Side-chain swaps in a minibinder against CheD

The target is the probable chemoreceptor glutamine deamidase CheD from an unclassified Nitrospirota bacterium.

Target sequence: MSNSETLQEVYTGEVRSTRRATLVSNAIGSCIAVMMIDEFRQTGGIAHVMLPGSAERAQQDCPFRYAENAIEELIRQMKDLGSRQSDLVAVLAGGGNVLRRPDDTICSMNIGSVLAGLERRRVPVAASSLGGMQRRKVRLDLSTRRVFHTLGDGCEEVLWQAVL

Starting binder sequence: GKILKTKEEAGEKLVELLEKGGDIDELFEVIENSPIFLEALEAAEAVLASNPKYEKLLDAFYDRLEANAPKYDKKFEEERAAQ

Predicted structure:
Amino acid sequence: MSNSETLQEVYTGEVRSTRRATLVSNAIGSCIAVMMIDEFRQTGGIAHVMLPGSAERAQQDCPFRYAENAIEELIRQMKDLGSRQSDLVAVLAGGGNVLRRPDDTICSMNIGSVLAGLERRRVPVAASSLGGMQRRKVRLDLSTRRVFHTLGDGCEEVLWQAVL
Amino acid sequence: GKILKTKEEAGEKLVELLEKGGDIDELFEVIENSPIFLEALEAAEAVLASNPKYEKLLDAFYDRLEANAPKYDKKFEEERAAQ
């Protein structure tokens, strides 16, 4: 019996990858869900990034809160599941200025850091739902190879779908 | 001079509240009475986001912000004008 009922939540500062589960991240404000999908294999993962840049020595207890560390770990996990880095694409959601700061710094820095980190590692961004002032939820469904997002109180919508 | 130092002080106070089982109403009472309203909001988001056990409370936090956006936009402008 095919079963996408195996649902795993990826919380802030966590990185998870899988071949069979549905992955979700909820309550995404200024954080960014970096969803990574293998275009050819049925593997995918989410890094729920909270902060730009890299963890310093004092912050090594929660390194995956930081964009650089989280992206590196997500790629490592995807490779452990059999992916090749050249086959990976990213789908991004988050970076919403939900606090409505007029001088939005953290959202812009998170977005910039994630984009730069992916570019350096040659992982293209296939779709994104970034910025604005609304929170998001995401769902990565590996059985259908689709990424869904919910913006604010809106309906869930397809953000990205694999061609294959 | 400023009585409250920073987002760090707000964060410590909010952690204390949450460890005692504080709810969303108590959380916003602390935030709304803070002389550093925006920094207190930032601290609250960071604290709530840092621990999975607070996920439902984080959702409620965002719900409250969205429902009261005009009120909080106004508070922010008043805080900036006082500088």
């Amino acid at each position: 019996m095919s079963n996408s009922e195996t649902l795993q939540e990826v919380y802030t500062g966590e990185v998870r990858s899988t071949r069979r589960a549905t992955l979700v991240s909820n309550a995404i404000g200024s954080c960014i869900a970096v969803m990574m999908i293998d275009e050819f294999r049925q593997t995918g993962g989410i890094a729920h990034v909270m902060l730009p840049g890299s963890a310093e020595r004092a912050q090594q207890d929660c390194p995956f809160r930081y964009a650089e560390n989280a992206i590196e770990e997500l790629i490592r996990q995807m490779k452990d599941l059999g992916s090749r880095q050249s086959d990976l694409v990213a789908v991004l959601a988050g970076g919403g200025n939900v606090l409505r700061r007029p001088d939005d710094t953290i959202c812009s820095m998170n977005i910039g850091s994630v984009l730069a980190g992916l570019e350096r590692r040659r992982v293209p961004v296939a779709a994104s739902s970034l910025g604005g002032m609304q929170r998001r939820k995401v769902r990565l469904d590996l059985s259908t190879r689709r990424v869904f997002h919910t913006l604010g109180d809106g309906c869930e919508e397809v953000l990205w779908q694999a061609v294959l | 001079g400023k009585i409250l130092k920073t987002k760090e002080e707000a964060g410590e106070k909010l952690v204390e509240l949450l460890e005692k089982g504080g709810d969303i109403d108590e959380l916003f009472e602390v935030i709304e009475n803070s002389p550093i309203f925006l920094e207190a909001l930032e601290a609250a988001e960071a604290v709530l986001a840092s621990n999975p056990k607070y996920e439902k409370l984080l959702d409620a936090f965002y719900d409250r912000l969205e429902a009261n956006a005009p009120k909080y936009d106004k508070k922010f402008e008043e805080e900036r004008a006082a500088q």

Nothing here is measured: every structure and every effect on binding is a computed prediction.

The first design makes the swap P52T in a binder loop, where the proline rests against target Y11. Against the starting binder, our running best, the variant loses on predicted affinity. Threonine still touches Y11, while binder F76 shifts from target P102 to L99. The contacts give no clear reason for the loss, though proline's rigidity may help shape the loop.

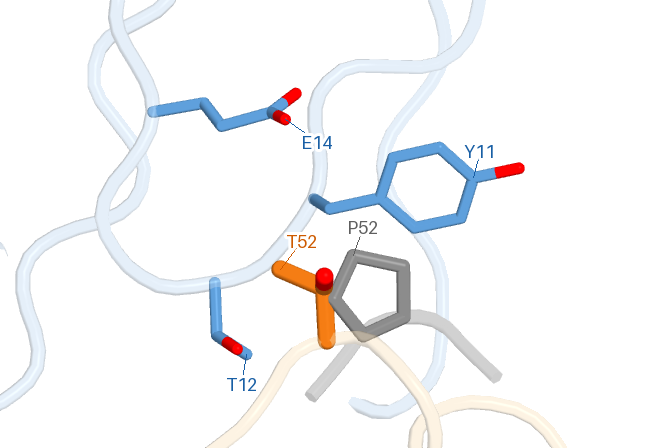
P52T beside target Y11, T12 and E14, with the old side chain gray, the new one orange and target residues blue. Only one of the repeated predictions is pictured each time, with dashes for its possible hydrogen bonds; the text counts only contacts that most of the models share.

E66I replaces a glutamate on binder helix 4 that forms a salt bridge with target R135 and lies near the like charge of target D153. Bearing this swap, the binder is predicted to bind far less strongly. No reliable bound arrangement emerges. The attraction to R135 probably matters more than any repulsion from D153.

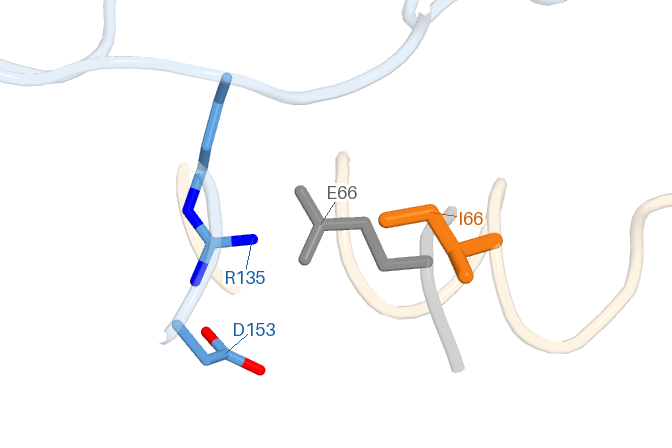
E66I with target R135 and D153.

E55W/Y62G changes two positions on helix 4. Binder E55 touches target Y11, hydrogen-bonds to N26 and sits near the acidic E9, while binder Y62 lies against target A27, G29, V98 and R135. The calculations indicate that the pair strongly disfavors complex formation. The binder's placement becomes uncertain. Removing the tyrosine ring could leave a hollow, but the bulky tryptophan may also contribute.

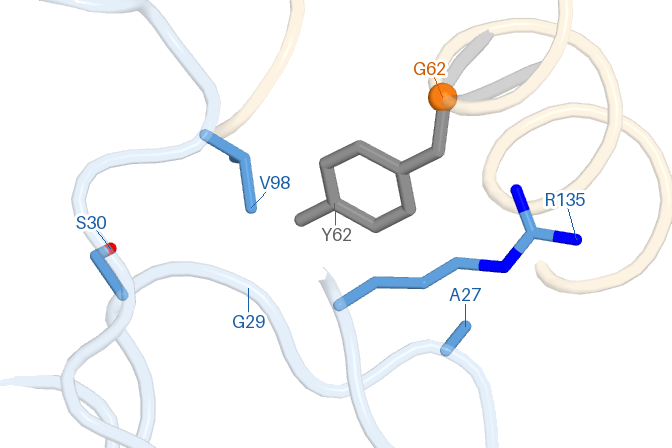
Y62G laid onto the earlier design's pose, with target A27, G29, S30, V98 and R135.

E55I/Y62W revisits the same glutamate by target Y11 and the same tyrosine by target A27 and V98. Given these swaps, the model expects diminished binding. Again it offers no dependable complex. The tyrosine's site may need a ring of just that size, although neither design separates position 62 from position 55.

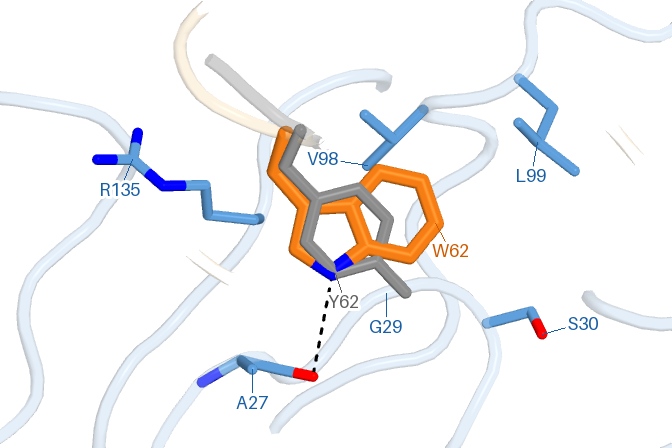
Y62W with target A27, G29, S30, V98, L99 and R135.

E42W/E45T moves to binder helix 3. E42 lies against target L99 and R101 and forms a salt bridge with the arginine, while E45 only grazes target G29, S30, V98 and L99. Computationally, this variant binds much less favorably than the running best, and it has no settled position on the target. Losing the R101 bridge is a plausible cause, but both swaps remove a negative charge.

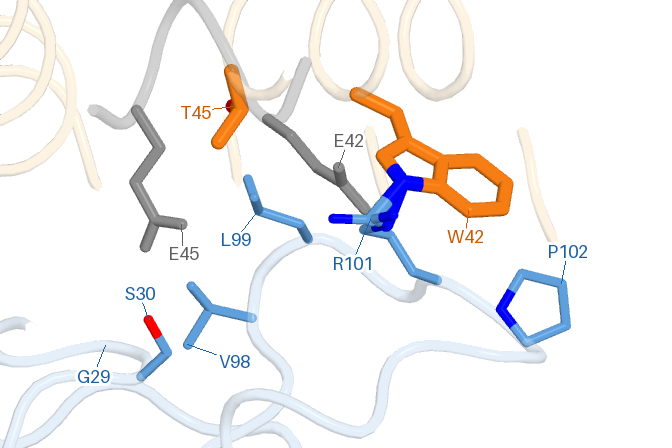
E42W/E45T with target G29, S30, V98, L99, R101 and P102.

D59K replaces a helix 4 aspartate that makes only glancing contact with target A27 and R135. The variant's predicted binding falls far short of the running best, with no trustworthy docked structure. Lysine would put a positive charge near R135, so repulsion is a likely reason. A residue with little direct contact can still matter through its charge.

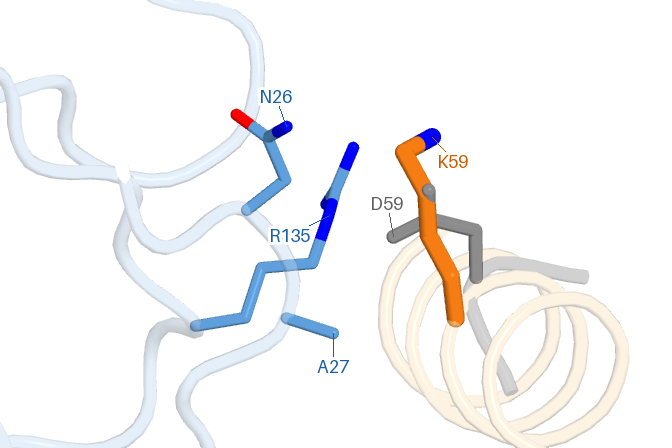
D59K with target N26, A27 and R135.

E55V alters only the binder glutamate that touches target Y11, hydrogen-bonds to N26 and neighbors E9. Against the running best, the variant wins on predicted affinity. Valine keeps the Y11 contact and gives up both the hydrogen bond and the like-charge pairing, while binder D59 gains a salt bridge to target K137. Relief from repulsion by E9 probably helps, and the earlier losses with tryptophan and isoleucine here may reflect their size or the accompanying Y62 swaps. E55V is carried forward as the running best.

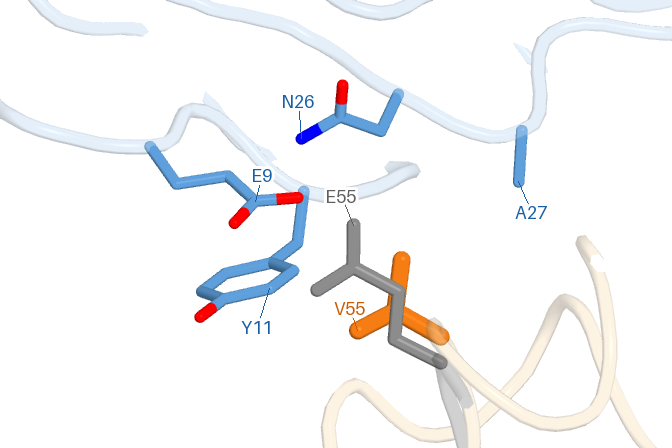
E55V with target E9, Y11, N26 and A27.

E45I/D73F replaces binder E45, now resting on target L99, and D73 on helix 4, which lies against target R100 and forms a salt bridge with it. With these swaps, the binder is expected to bind much more weakly. The model cannot place it with confidence. Trading acids for hydrophobic groups probably suits this arginine-rich target loop poorly, though the two effects cannot be separated.

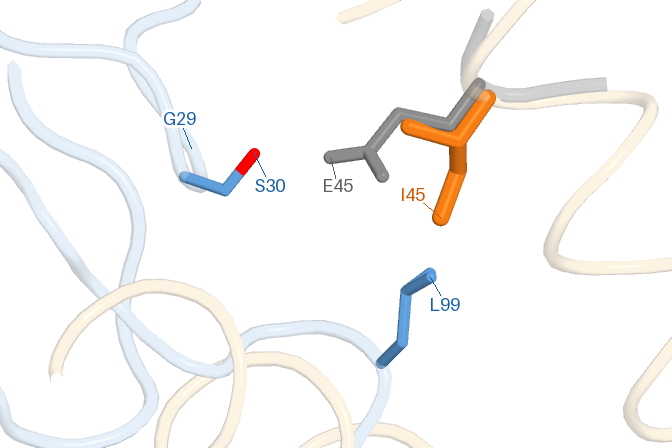
E45I laid onto the earlier design's pose, with target G29, S30 and L99.

D59F/D63Q changes two aspartates on helix 4. Binder D59 forms salt bridges with target R135 and K137, and binder D63 pairs with R135 while sitting near target D153. The calculations indicate that this combination heavily disfavors the complex, and no convincing bound structure results. Removing both charges may leave this basic patch short of partners, and the phenylalanine may also crowd it.

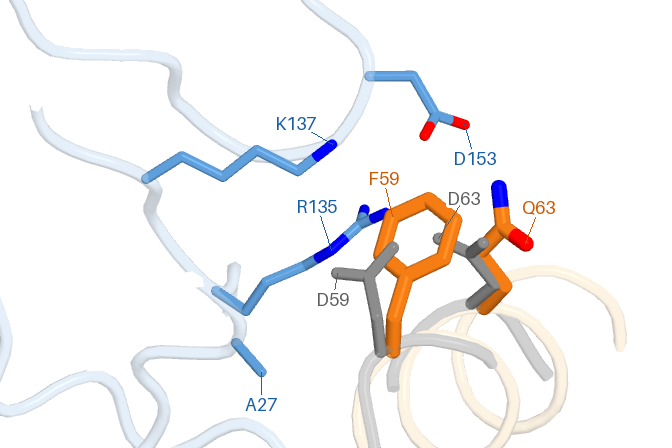
D59F/D63Q laid onto the earlier design's pose, with target A27, R135, K137 and D153.

E66R/F76W also falls on helix 4. Binder E66 touches target Q134 and, close to D153, engages R135 through a salt bridge and a hydrogen bond to its backbone. Binder F76 rests on target P102. Given this pair, the model expects weaker binding. The arginine hydrogen-bonds to Q134 and pairs with D153, and the tryptophan touches target R101 and P102 and hydrogen-bonds to the backbone of L99. These gains apparently cannot repay the loss of the R135 interactions and of binder D59's bridge to target K137, though neither swap is tested alone.

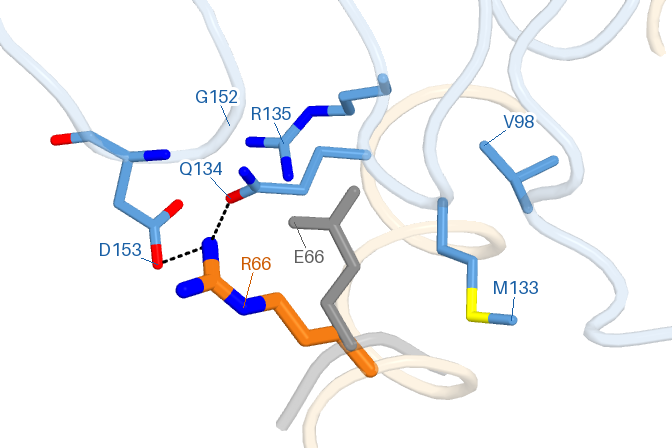
E66R with target V98, M133, Q134, R135, G152 and D153.

E45K reverses the charge of the helix 3 glutamate that touches target L99. Computationally, the variant binds far less favorably than the running best. Its placement is unreliable. E45 has no salt bridge to lose, so the cause may be longer-range repulsion between lysine and target R100 and R101.

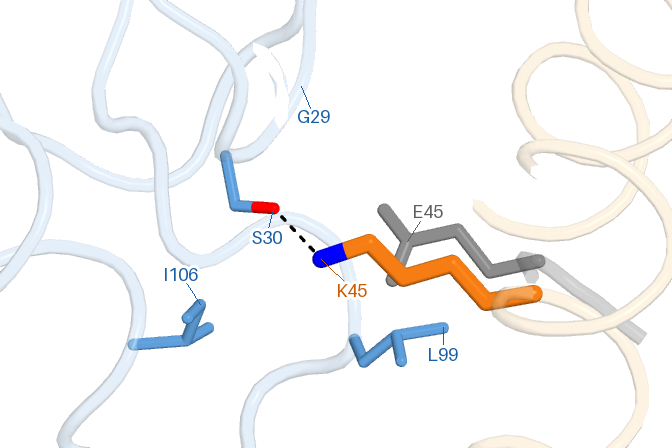
E45K with target G29, S30, L99 and I106.

E42L replaces the binder glutamate that lies against target L99 and forms a salt bridge with R101. The variant's modelled binding underperforms the running best by a wide margin. Leucine still touches both target residues, but the salt bridge is gone. This single swap suggests that the charge is what counts at position 42, which also fits the earlier result with tryptophan.

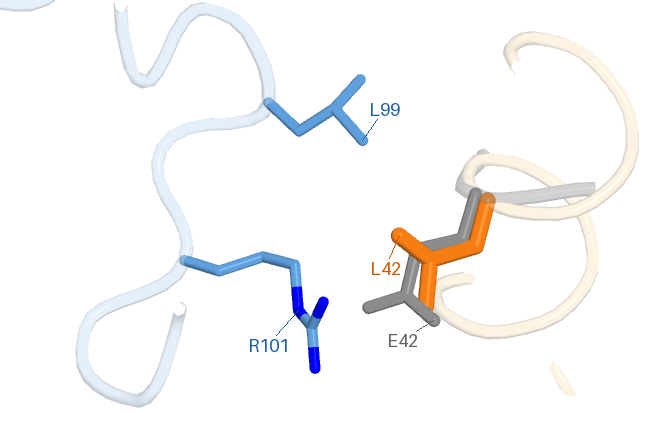
E42L with target L99 and R101.

E45D/D59E shortens the binder acid resting on target L99 and lengthens the one paired with target R135 and K137. Against the running best, the variant roughly ties on predicted affinity. D45 keeps the L99 contact, and E59 keeps its salt bridges while also touching target A27 and hydrogen-bonding to its backbone. Both positions seem to tolerate a change in length when the charge is kept, although opposing effects could be cancelling. Neither swap is carried forward.

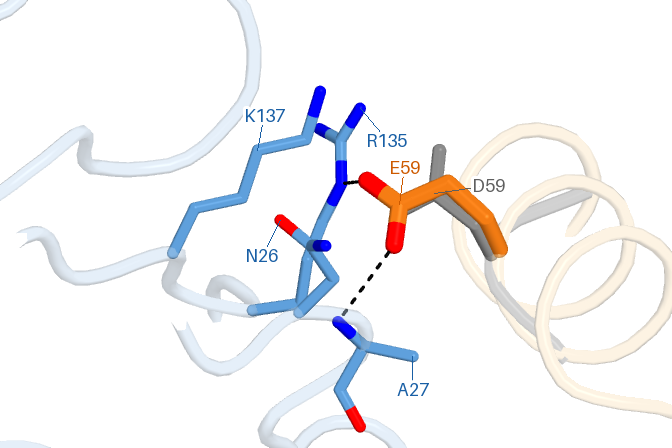
D59E with target N26, A27, R135 and K137.

D59K comes up again, now on the E55V background, where the aspartate pairs with target R135 and K137. Bearing the lysine, the binder is predicted to bind far less strongly. As before, no dependable complex emerges. The same result on two backgrounds supports the inference that this basic patch repels a positive side chain.

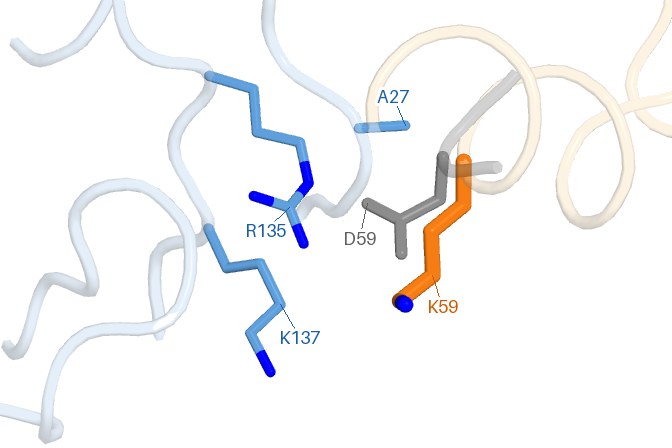
D59K with target A27, R135 and K137.

E45L puts a hydrophobic side chain in place of the binder glutamate touching target L99. The calculations indicate that this disfavors complex formation. Leucine keeps that contact, but binder F61 loses its own with L99. Only aspartate has been tolerated at position 45, and lysine costs more than leucine, which suggests that negative charge is useful even beside a hydrophobic neighbor.

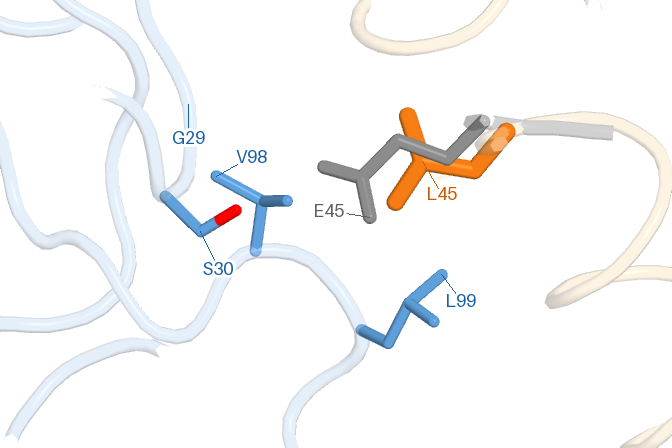
E45L with target G29, S30, V98 and L99.

A69G removes a helix 4 methyl group that rests against target R100. Given this swap, the model expects improved binding. Glycine only brushes R100, but new packing appears between binder L41 and target L99, binder D63 and target R135, and binder E66 and target V98. Binder D59 loses its bridge to target K137, and binder F61 its contact with L99. Glycine usually destabilizes a helix, but here the extra room may let the partners settle together better. A69G joins E55V in the running best.

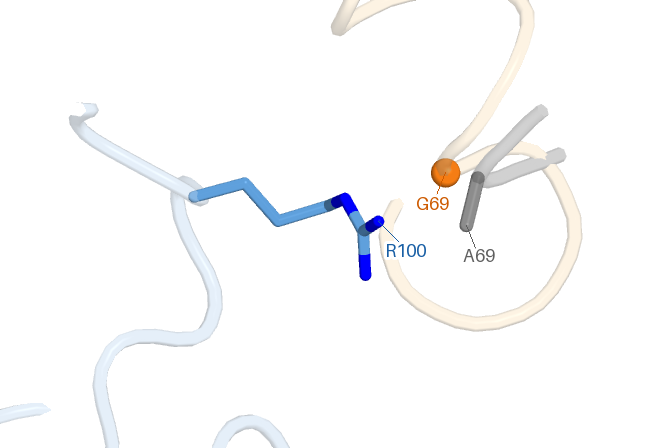
A69G with target R100.

D63S/F76I changes two more positions on helix 4. Binder D63 lies against target R135 in a salt bridge, close to the like charge of D153, and binder F76 now only skims target L99 and R100. Computationally, the variant binds more favorably than the running best. Serine hydrogen-bonds to D153, and isoleucine fits against target R100 and P102. Binder D59 regains target K137, while binder E66 again lies close to D153. Replacing a repulsion with a hydrogen bond could help, as could the new packing, so the credit is shared. Unlike in D59F/D63Q, the acid at 59 remains to partner R135. Both swaps are carried forward.

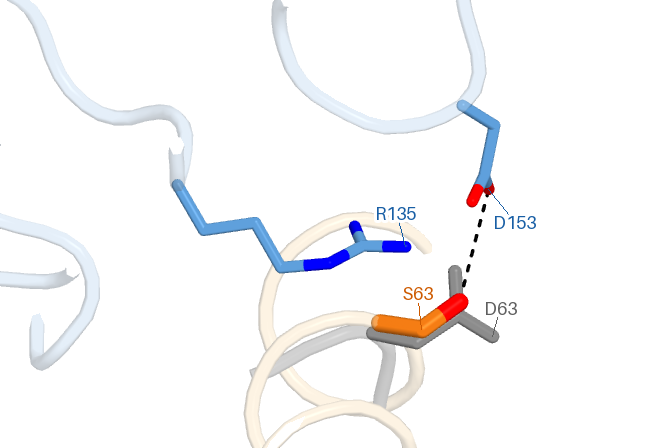
D63S with target R135 and D153.

A49V/F61M replaces two lightly engaged binder residues, A49 on helix 3 near target T12 and F61 on helix 4 near target L99. The variant's predicted binding roughly parallels the running best. Valine reaches target M50, methionine remains marginal, and binder V55 picks up target N26. Meanwhile binder D59, S63 and E66 lose their contacts with target K137, D153 and V98, respectively. Gains and losses may balance, and the running best stays as it is.

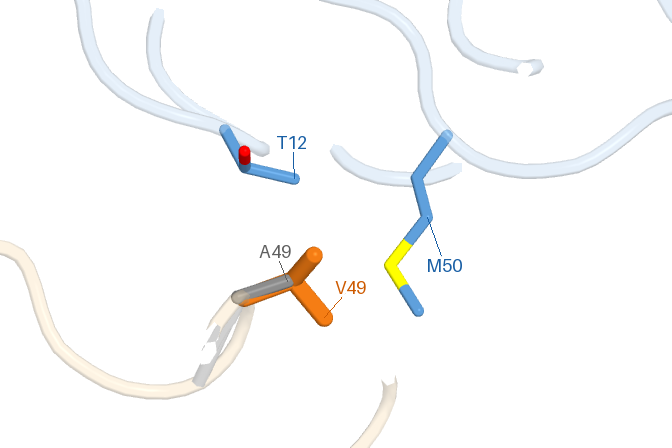
A49V with target T12 and M50.

The best design overall is E55V/D63S/A69G/F76I. It is predicted to bind far better than the starting binder, and its interface is modelled with confidence.

Final binder sequence: GKILKTKEEAGEKLVELLEKGGDIDELFEVIENSPIFLEALEAAEAVLASNPKYVKLLDAFYSRLEANGPKYDKKIEEERAAQ

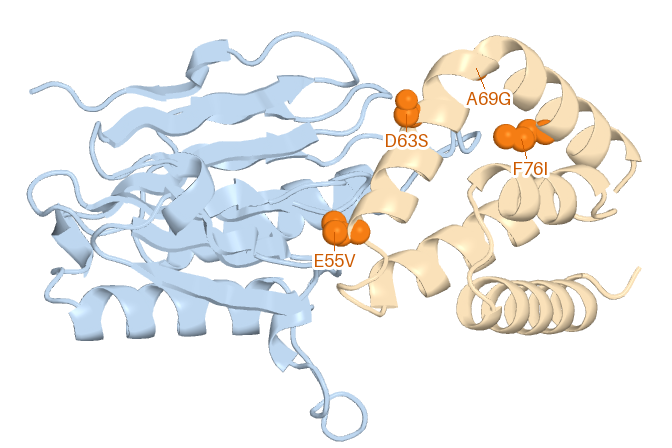
The whole final complex, with the target pale blue, the binder pale orange and the side chains that differ from the start as orange spheres.

The predictions favor a binder that meets this target's basic residues with acids. Binder E42 pairs with target R101, an aspartate or glutamate at 59 with target R135 and K137, and E66 with R135. An acid is also preferred at binder position 45, near target L99. Binder D73 pairs with target R100, although it is never changed alone.

Among these charges, binder Y62 covers target A27, G29, V98 and R135, supported by binder L58 and L65. The tyrosine looks worth keeping, though it too is only tested alongside other swaps. Binder P52 and V55 rest on target Y11. Near the target's own acids, the predictions favor small neutral side chains: valine at binder position 55 by target E9, and serine at 63 by target D153. Glycine at 69 suits the approach to target R100, whose contact with it in the final model is a hydrogen bond from the binder backbone. Isoleucine at 76, introduced together with S63, covers target R100 and P102.

The predictions argue against positive charge at binder positions 45 and 59, and probably 66, and against hydrophobic replacements for the acids at 42, 45 and 66. Added contacts are not enough in themselves when they come at the expense of charge pairing with the target's arginines.